A single tyrosine stood out among the many arginines at this site on a class I SAM-dependent methyltransferase from Rhizobium meliloti. The binder was a helical miniprotein of 84 residues. All structures and binding outcomes here were computed, not measured.

Target sequence: MYYATVTYSCTRSVLRKLNLTEADTFADVGCGKGRVVCLAARHKIQRAIGIEYSSTRADVAKRNVARLRGRRADAKILCQAAEETDYTDVTALYFFNPFEPPLLDSVLNKIRSDRQGRATRMAFVMESVGHKEVFSRHEWLTCCERFEDGDKHIVAFYRTPK

Starting binder: MTKAEEIVEYLKQSKGAEGYSEDIFDIVEDMAELRFSDEQLNKISLEKFEELFEEAAEAFEEGLDEAAWDVLDDFADEFLKENQ

The predicted pose of the binder on its target:
Amino acid sequence: MYYATVTYSCTRSVLRKLNLTEADTFADVGCGKGRVVCLAARHKIQRAIGIEYSSTRADVAKRNVARLRGRRADAKILCQAAEETDYTDVTALYFFNPFEPPLLDSVLNKIRSDRQGRATRMAFVMESVGHKEVFSRHEWLTCCERFEDGDKHIVAFYRTPK
Amino acid sequence: MTKAEEIVEYLKQSKGAEGYSEDIFDIVEDMAELRFSDEQLNKISLEKFEELFEEAAEAFEEGLDEAAWDVLDDFADEFLKENQ
């Protein structure tokens, strides 16, 4: 299996394009070692949450969050399954291709259920054809932007309709 | 400008920004803000930041973002331990 990544500048750009404000709670779904959570916590938002199933990676992420200085938001790591997470208060989400299309479908259903029609937006980094097909079946979301990072990796933005 | 932004601007002038990926400057800025207060940044010499930048940039070429992040994290851990 080929592992690819997007540039650091792309990661920063994605966070900027989510246009996070003081009303937002941000979740990095599949946060790994918590790097994106740490970056999001520099924004004046309600909370930055990292969701990670691997206890090994979640422990590293918790250490990284605990060591933060200069944060402007509360930051928290949840070591748990994405499809079992409570998304009630999560307004903005970030996915770095954390799982295959069937699991994505389950997570999107959980988010839809928890959000109960409230405004929700998300960025999906490293979107494959299979992921795009899953999103196409989730009519409660509309694609508002899609672009390629310099390494030809797809970044897609989805949101609830206005 | 923040102190981290000042340090990065210094590094761009001192090291020549065109010789490096834009990513490494962004990583250094972010790590400086994430791991240090402005007071702590003022205790680190610009010469030391030049050395750290070169180590992080070399690590970035071999292992990209995560390797550069690790170089800067290791320094921060060491600095904070020595300056308790």

Each variant was made from the best design so far, called the baseline. Residues belong to the binder unless marked as the target's.

## Variant 1

I24L+Q40D+D70E altered a starting design that had no reliable pose, and so no contacts to compare. Carrying these replacements, the binder was predicted to bind better, and it became the baseline. D40 formed a salt bridge with target R69, E70 grazed target K33, and L24 made no lasting contact. The gain could not be assigned to any one replacement.

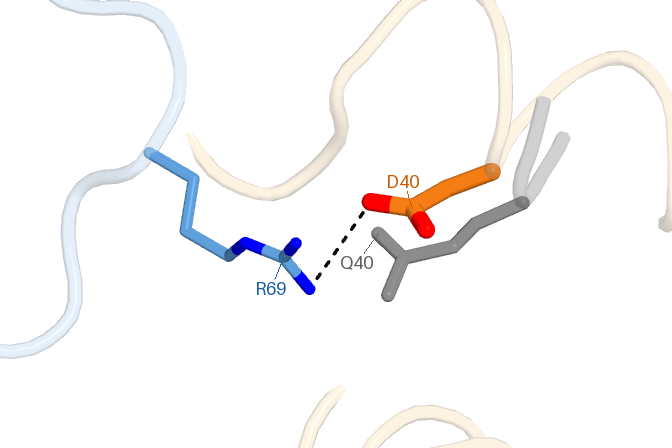
Q40D beside target R69, with the old side chain gray, the new one orange and the target blue. Dashes in these pictures mark polar contacts in a single prediction; the text follows the consensus of the predictions, so the two can differ.

## Variant 2

I27W enlarged a helix 2 residue that rested against target Y8. It made predicted binding weaker and was dropped. W27 still lay against the tyrosine, but D23 lost its hydrogen bonds to the backbone of target Y8 and S9, and E29 lost its salt bridge to target R12. The bulky indole probably displaced these polar neighbors.

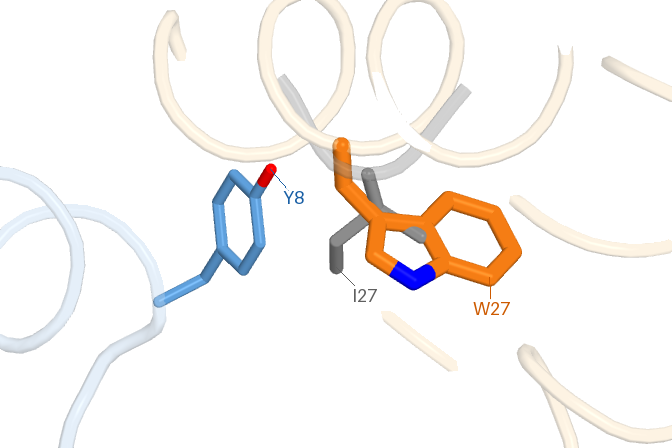
I27W beside target Y8.

## Variant 3

E33M+D73E changed two acids: E33 in helix 2 had paired with target R42 and R72, and D73 in helix 5 with target R35 and R67. The variant was modelled as far less able to bind and was discarded. No reliable pose remained. Removing one charge and extending another may have disrupted both sets of salt bridges.

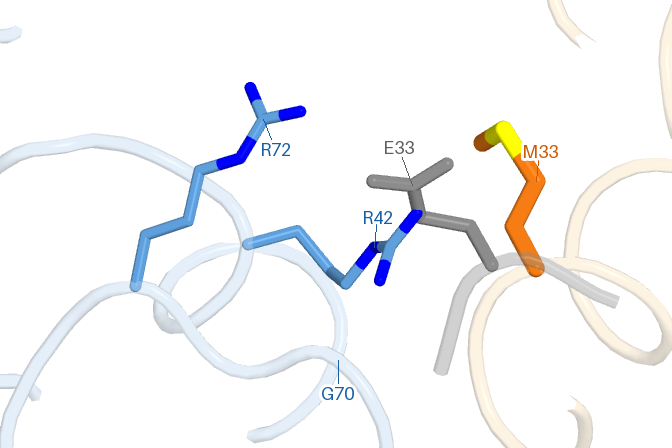
E33M with target R42, G70 and R72.

## Variant 4

In E5Q+E22K+L64G, only the loop residue L64 had made a steady contact, against target Y3. The binder improved in predicted binding, and all three replacements entered the baseline. Q5 and G64 held no steady contacts, K22 brushed target S9, and E29 lost a salt bridge to target R42. These contacts did not explain the gain.

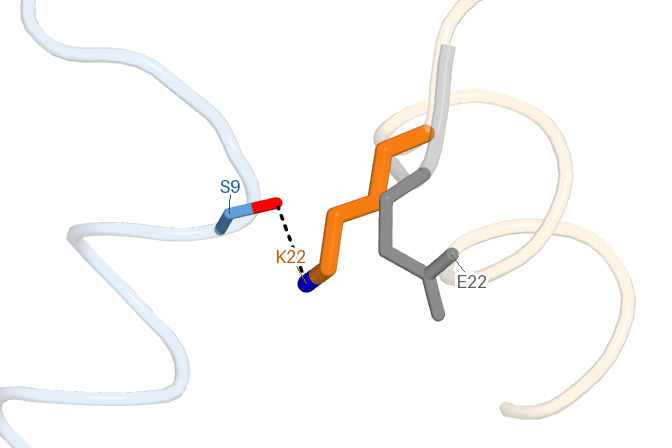
E22K near target S9.

## Variant 5

I27F+R35L+D77E replaced the isoleucine against target Y8 and two partners of target R67: binder R35, which hydrogen-bonded to its backbone despite their like charges, and D77, which formed a salt bridge. The set weakened computed binding and was not kept.

The pose shifted, with F27 still on the tyrosine but L35 and E77 only skimming target R67. New salt bridges formed to target K33 and R35, while D26 lost its hold on target Y8 and S9, and E29 on target R12. The losses apparently outweighed the gains.

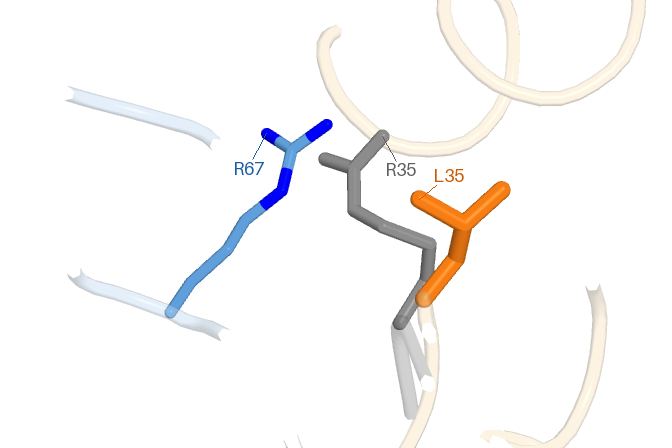
R35L near target R67, with the old binder laid onto the new pose.

## Variant 6

R35L+D40Q+E66D altered the partners of target R67 and R69, along with E66 in helix 5, which touched target K33 and paired with target R35. The variant was predicted to be less able to bind, so the baseline stood. L35 leaned on target R67 without a hydrogen bond, Q40 hardly reached target R69, and D66 kept its salt bridge. Polar links to target S9 and R12 also disappeared, but no single cause was isolated.

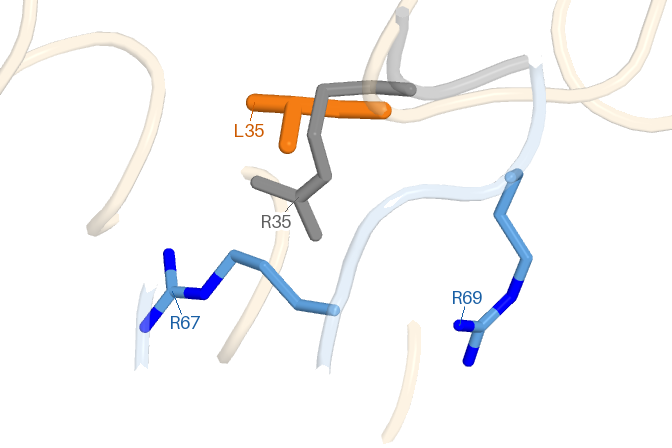
R35L with target R67 and R69.

## Variant 7

L34I+D65S+E66W changed a helix 2 leucine nestled among target C38, R42 and L68, an aspartate against target Y8, and the glutamate paired with target R35. The binder was greatly impaired in predicted binding and was set aside. I34 no longer reached target C38, while S65 gained a hydrogen bond to the backbone of target Y8. W66 lay against target Y8 and R35, but that arginine lost its salt bridges from both positions 66 and 73, a plausible cost.

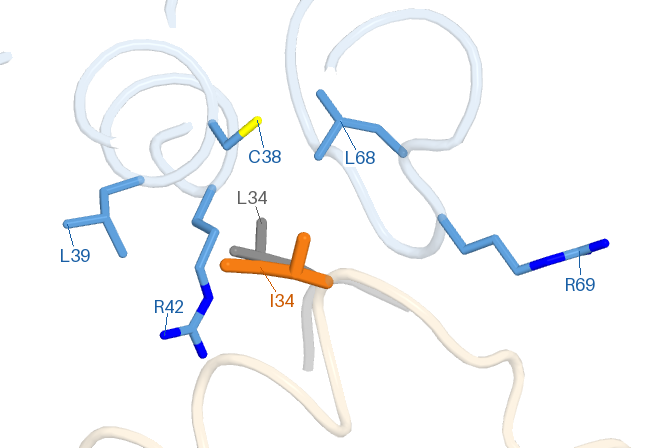
L34I among target C38, L39, R42, L68 and R69.

## Variant 8

Q13K+L34D combined a helix 1 position lacking steady contacts with the same nestled leucine. It made modelled binding far weaker and was rejected. K13 found no partner. D34 paired with target R42 but lost target C38, and contacts with target Y8, L39 and R67 fell away elsewhere. A carboxylate probably suited this partly nonpolar spot poorly, even beside an arginine.

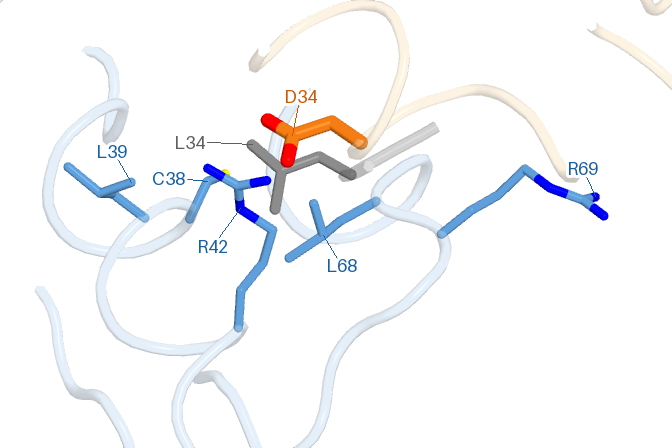
L34D among target C38, L39, R42, L68 and R69.

## Variant 9

D26I+E66Y+W69D replaced D26, which touched target Y8 and bonded to target S9 and R12, and two helix 5 residues contacting target R35. The variant was expected to be much less able to bind and went no further. It could not be placed reliably on the target, perhaps because two salt bridges and a broad aromatic surface were removed together.

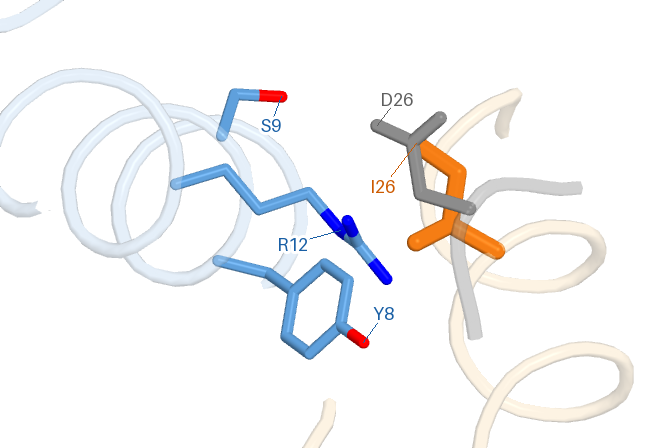
D26I with target Y8, S9 and R12.

## Variant 10

D26E+D40G+D65E lengthened two acids beside target Y8 and removed the one paired with target R69. The binder was essentially unchanged in predicted binding, and the baseline stayed. E26 preserved the aspartate's contacts, and E26 and E65 added hydrogen bonds to the backbone of target S9 and Y8, respectively. G40 made no steady contact, and E33 let go of target R42. The longer acids seemed tolerated, although opposing effects may have cancelled.

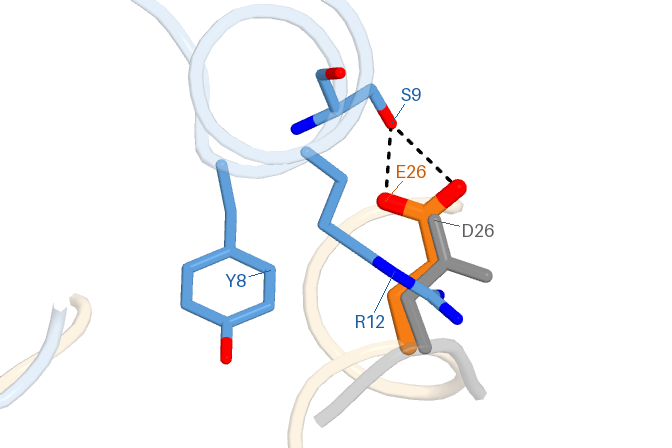
D26E with target Y8, S9 and R12.

## Variant 11

I27W+D40Y+E66K replaced residues contacting target Y8, R69 and R35, respectively. It made computed binding much weaker and was abandoned. No dependable pose emerged. I27W had already been unfavorable alone, and a lysine facing target K33 and R35 may have added repulsion.

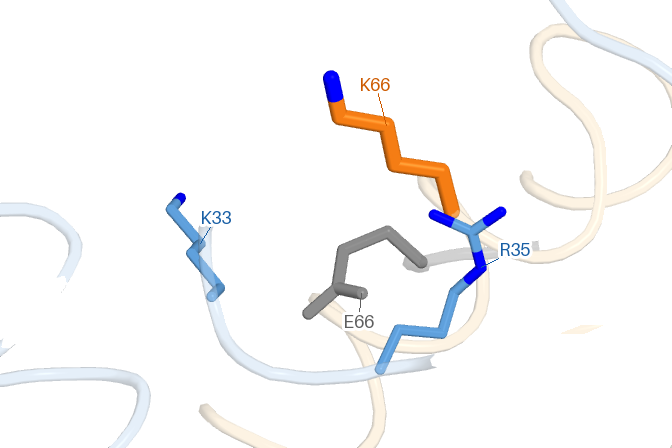
E66K with target K33 and R35.

## Variant 12

E66K alone reversed the charge that had paired with target R35. The variant was predicted to leave the binder less able to bind and was not retained. K66 scarcely touched that arginine, which gained D65 as a partner but lost D73. In helix 2, D26 and E29 lost bonds to target S9 and R12. A positive charge in this basic patch seemed to unsettle both contacting helices.

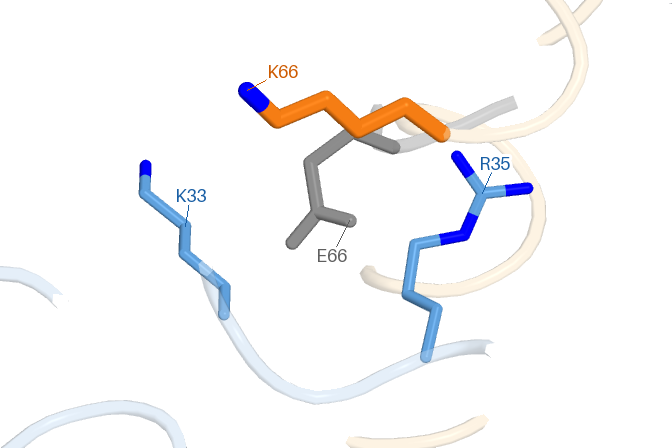
E66K beside target K33 and R35.

## Variant 13

E33D+D65I+D73W changed the acids contacting target R42, target Y8, and target R35 and R67, in that order. Carrying them, the binder was impaired in modelled binding, and the baseline held. D33 kept its salt bridge, I65 covered target T7 and Y8, and W73 hydrogen-bonded to target N64 while resting on target L68. The added packing probably failed to repay the two salt bridges of D73.

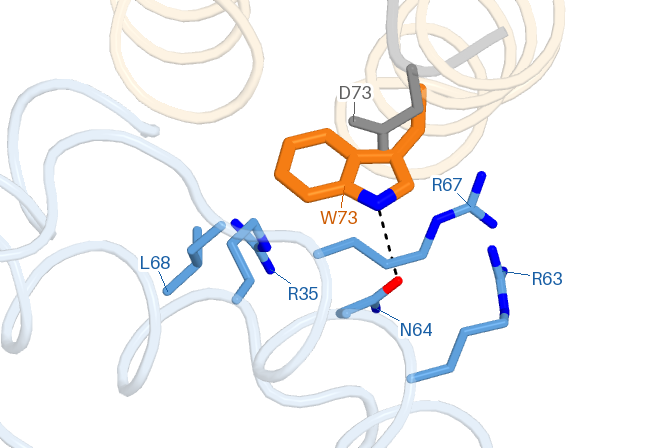
D73W with target R35, R63, N64, R67 and L68.

## Variant 14

D26Q+E66Y neutralized acids paired with target R12 and R35. The pair made predicted binding weaker and was dropped. Both new side chains still touched their arginines, but the salt bridges were gone, as were the hydrogen bond from position 26 to target S9 and E29's link to target R12. Extra packing by W69 apparently could not substitute for charge pairing.

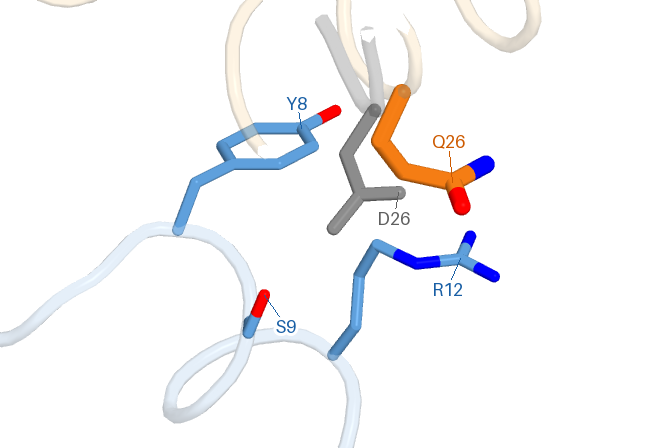
D26Q with target Y8, S9 and R12.

## Variant 15

D30L+D73T+L80G replaced D30, which hydrogen-bonded to target Y8 and bridged target R12 and R42; D73, which bridged target R35 and R67; and L80, which lay against target R69. The variant was computed to be far less able to bind and was discarded. It had no reliable pose, plausibly because four arginines lost an acidic partner at once.

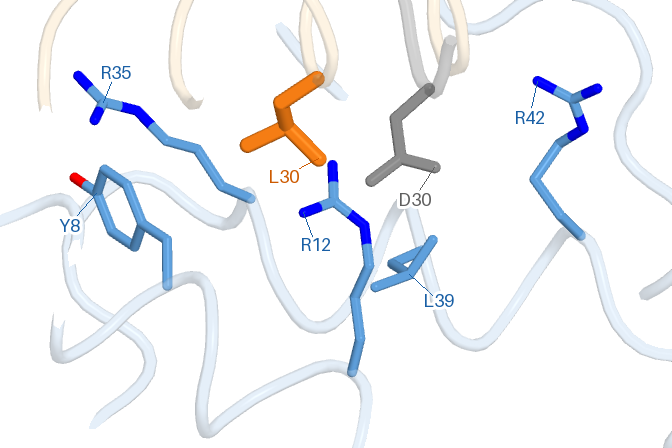
D30L with target Y8, R12, R35, L39 and R42.

## Variant 16

D23L+E29Y removed two helix 2 acids: D23 had hydrogen-bonded to the backbone of target Y8 and S9, and E29 had paired with target R12. The binder was severely impaired in predicted binding, and neither replacement was kept. L23 rested on target T5 and Y8, while Y29 only grazed the arginine. A leucine side chain cannot accept hydrogen bonds, which likely contributed.

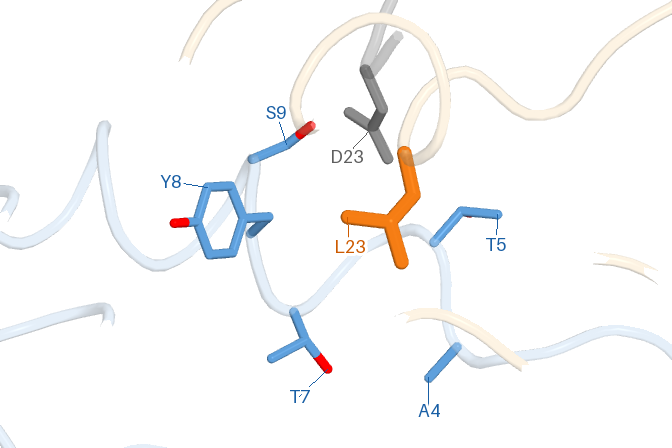
D23L with target A4, T5, T7, Y8 and S9.

## Variant 17

E33S+E55K changed the glutamate paired with target R42 and a helix 4 residue without steady contacts. It made predicted binding stronger, and both replacements joined the baseline. S33 hydrogen-bonded to target R42, while K55 stayed out of contact. A small polar residue apparently sufficed at position 33, though the contacts did not reveal which replacement helped.

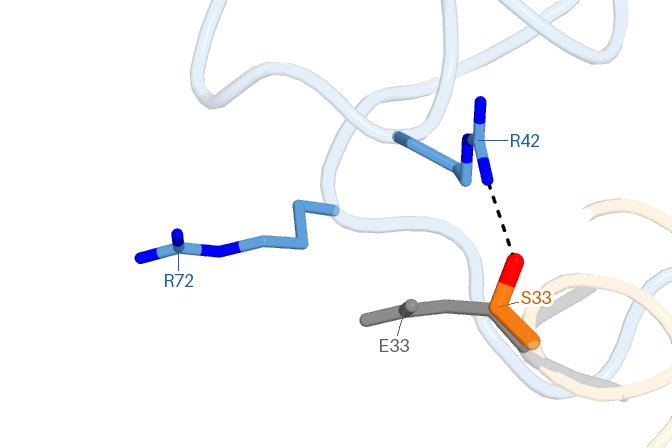
E33S with target R42 and R72.

## Variant 18

D40Q restored the starting glutamine in helix 3, removing a salt bridge to target R69. The variant was predicted to be far better able to bind and became the baseline.

Q40 made no steady contact, and the pose shifted. L34 gained target H43, and binder R35 met target G70 while approaching the like charge of target R42. D30 and S33 lost their bonds to that arginine, which now paired with D73, and target R69 paired with D74 and D77. Releasing the old salt bridge may have allowed a better overall fit. Any such benefit seemed to depend on context, since D40Q in variant 6 and D40G in variant 10 had brought no net gain alongside other replacements.

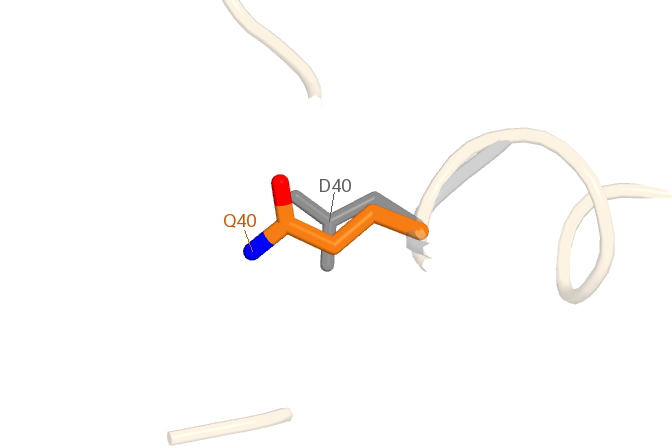
D40Q with the old binder laid onto the new pose and no target residue close enough to draw.

## What the predictions favored

The best design was variant 18, predicted to bind far better than the start and with a confidently modelled interface. It carried E5Q+E22K+I24L+E33S+E55K+L64G+D70E.

Final binder: MTKAQEIVEYLKQSKGAEGYSKDLFDIVEDMASLRFSDEQLNKISLEKFEELFEKAAEAFEEGGDEAAWEVLDDFADEFLKENQ

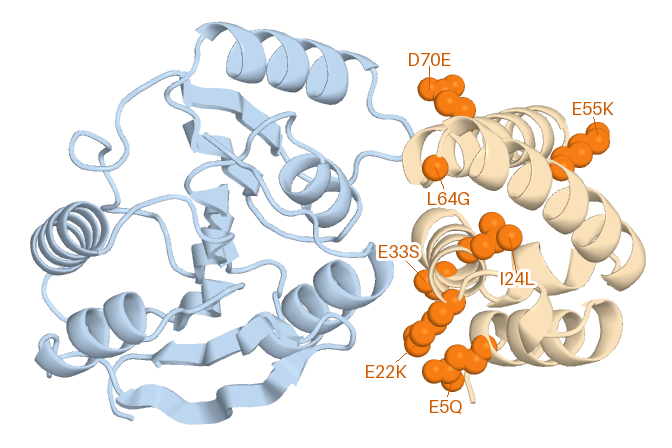
The final complex, with the target pale blue, the binder pale orange and side chains that differ from the start as orange spheres.

The predictions favored an acidic face on helices 2 and 5, fitted around target Y8 and the nearby arginines. In helix 2, D23 hydrogen-bonded to target Y8 and S9, while D26, E29 and D30 converged on target R12. Glutamate appeared acceptable at position 26, and serine at 33. Medium-sized aliphatic side chains suited position 27, against target Y8, and position 34, finally against target R42 and H43. In helix 5, W69 hydrogen-bonded to target Y8 and lay on target R42, while D65, D73, D74 and D77 supplied carboxylates to target R35, R42 and R69.

The clearest things to avoid were tryptophan at 27 and lysine at 66, each unfavorable alone. Variants that removed the acids at 23, 26, 29, 30 or 73, or replaced L34 or W69, also fared worse, though always with several replacements at once. All of these results preceded the last pose shift. Not every salt bridge was worth keeping: at position 40, the final design was predicted to bind far better with a neutral glutamine.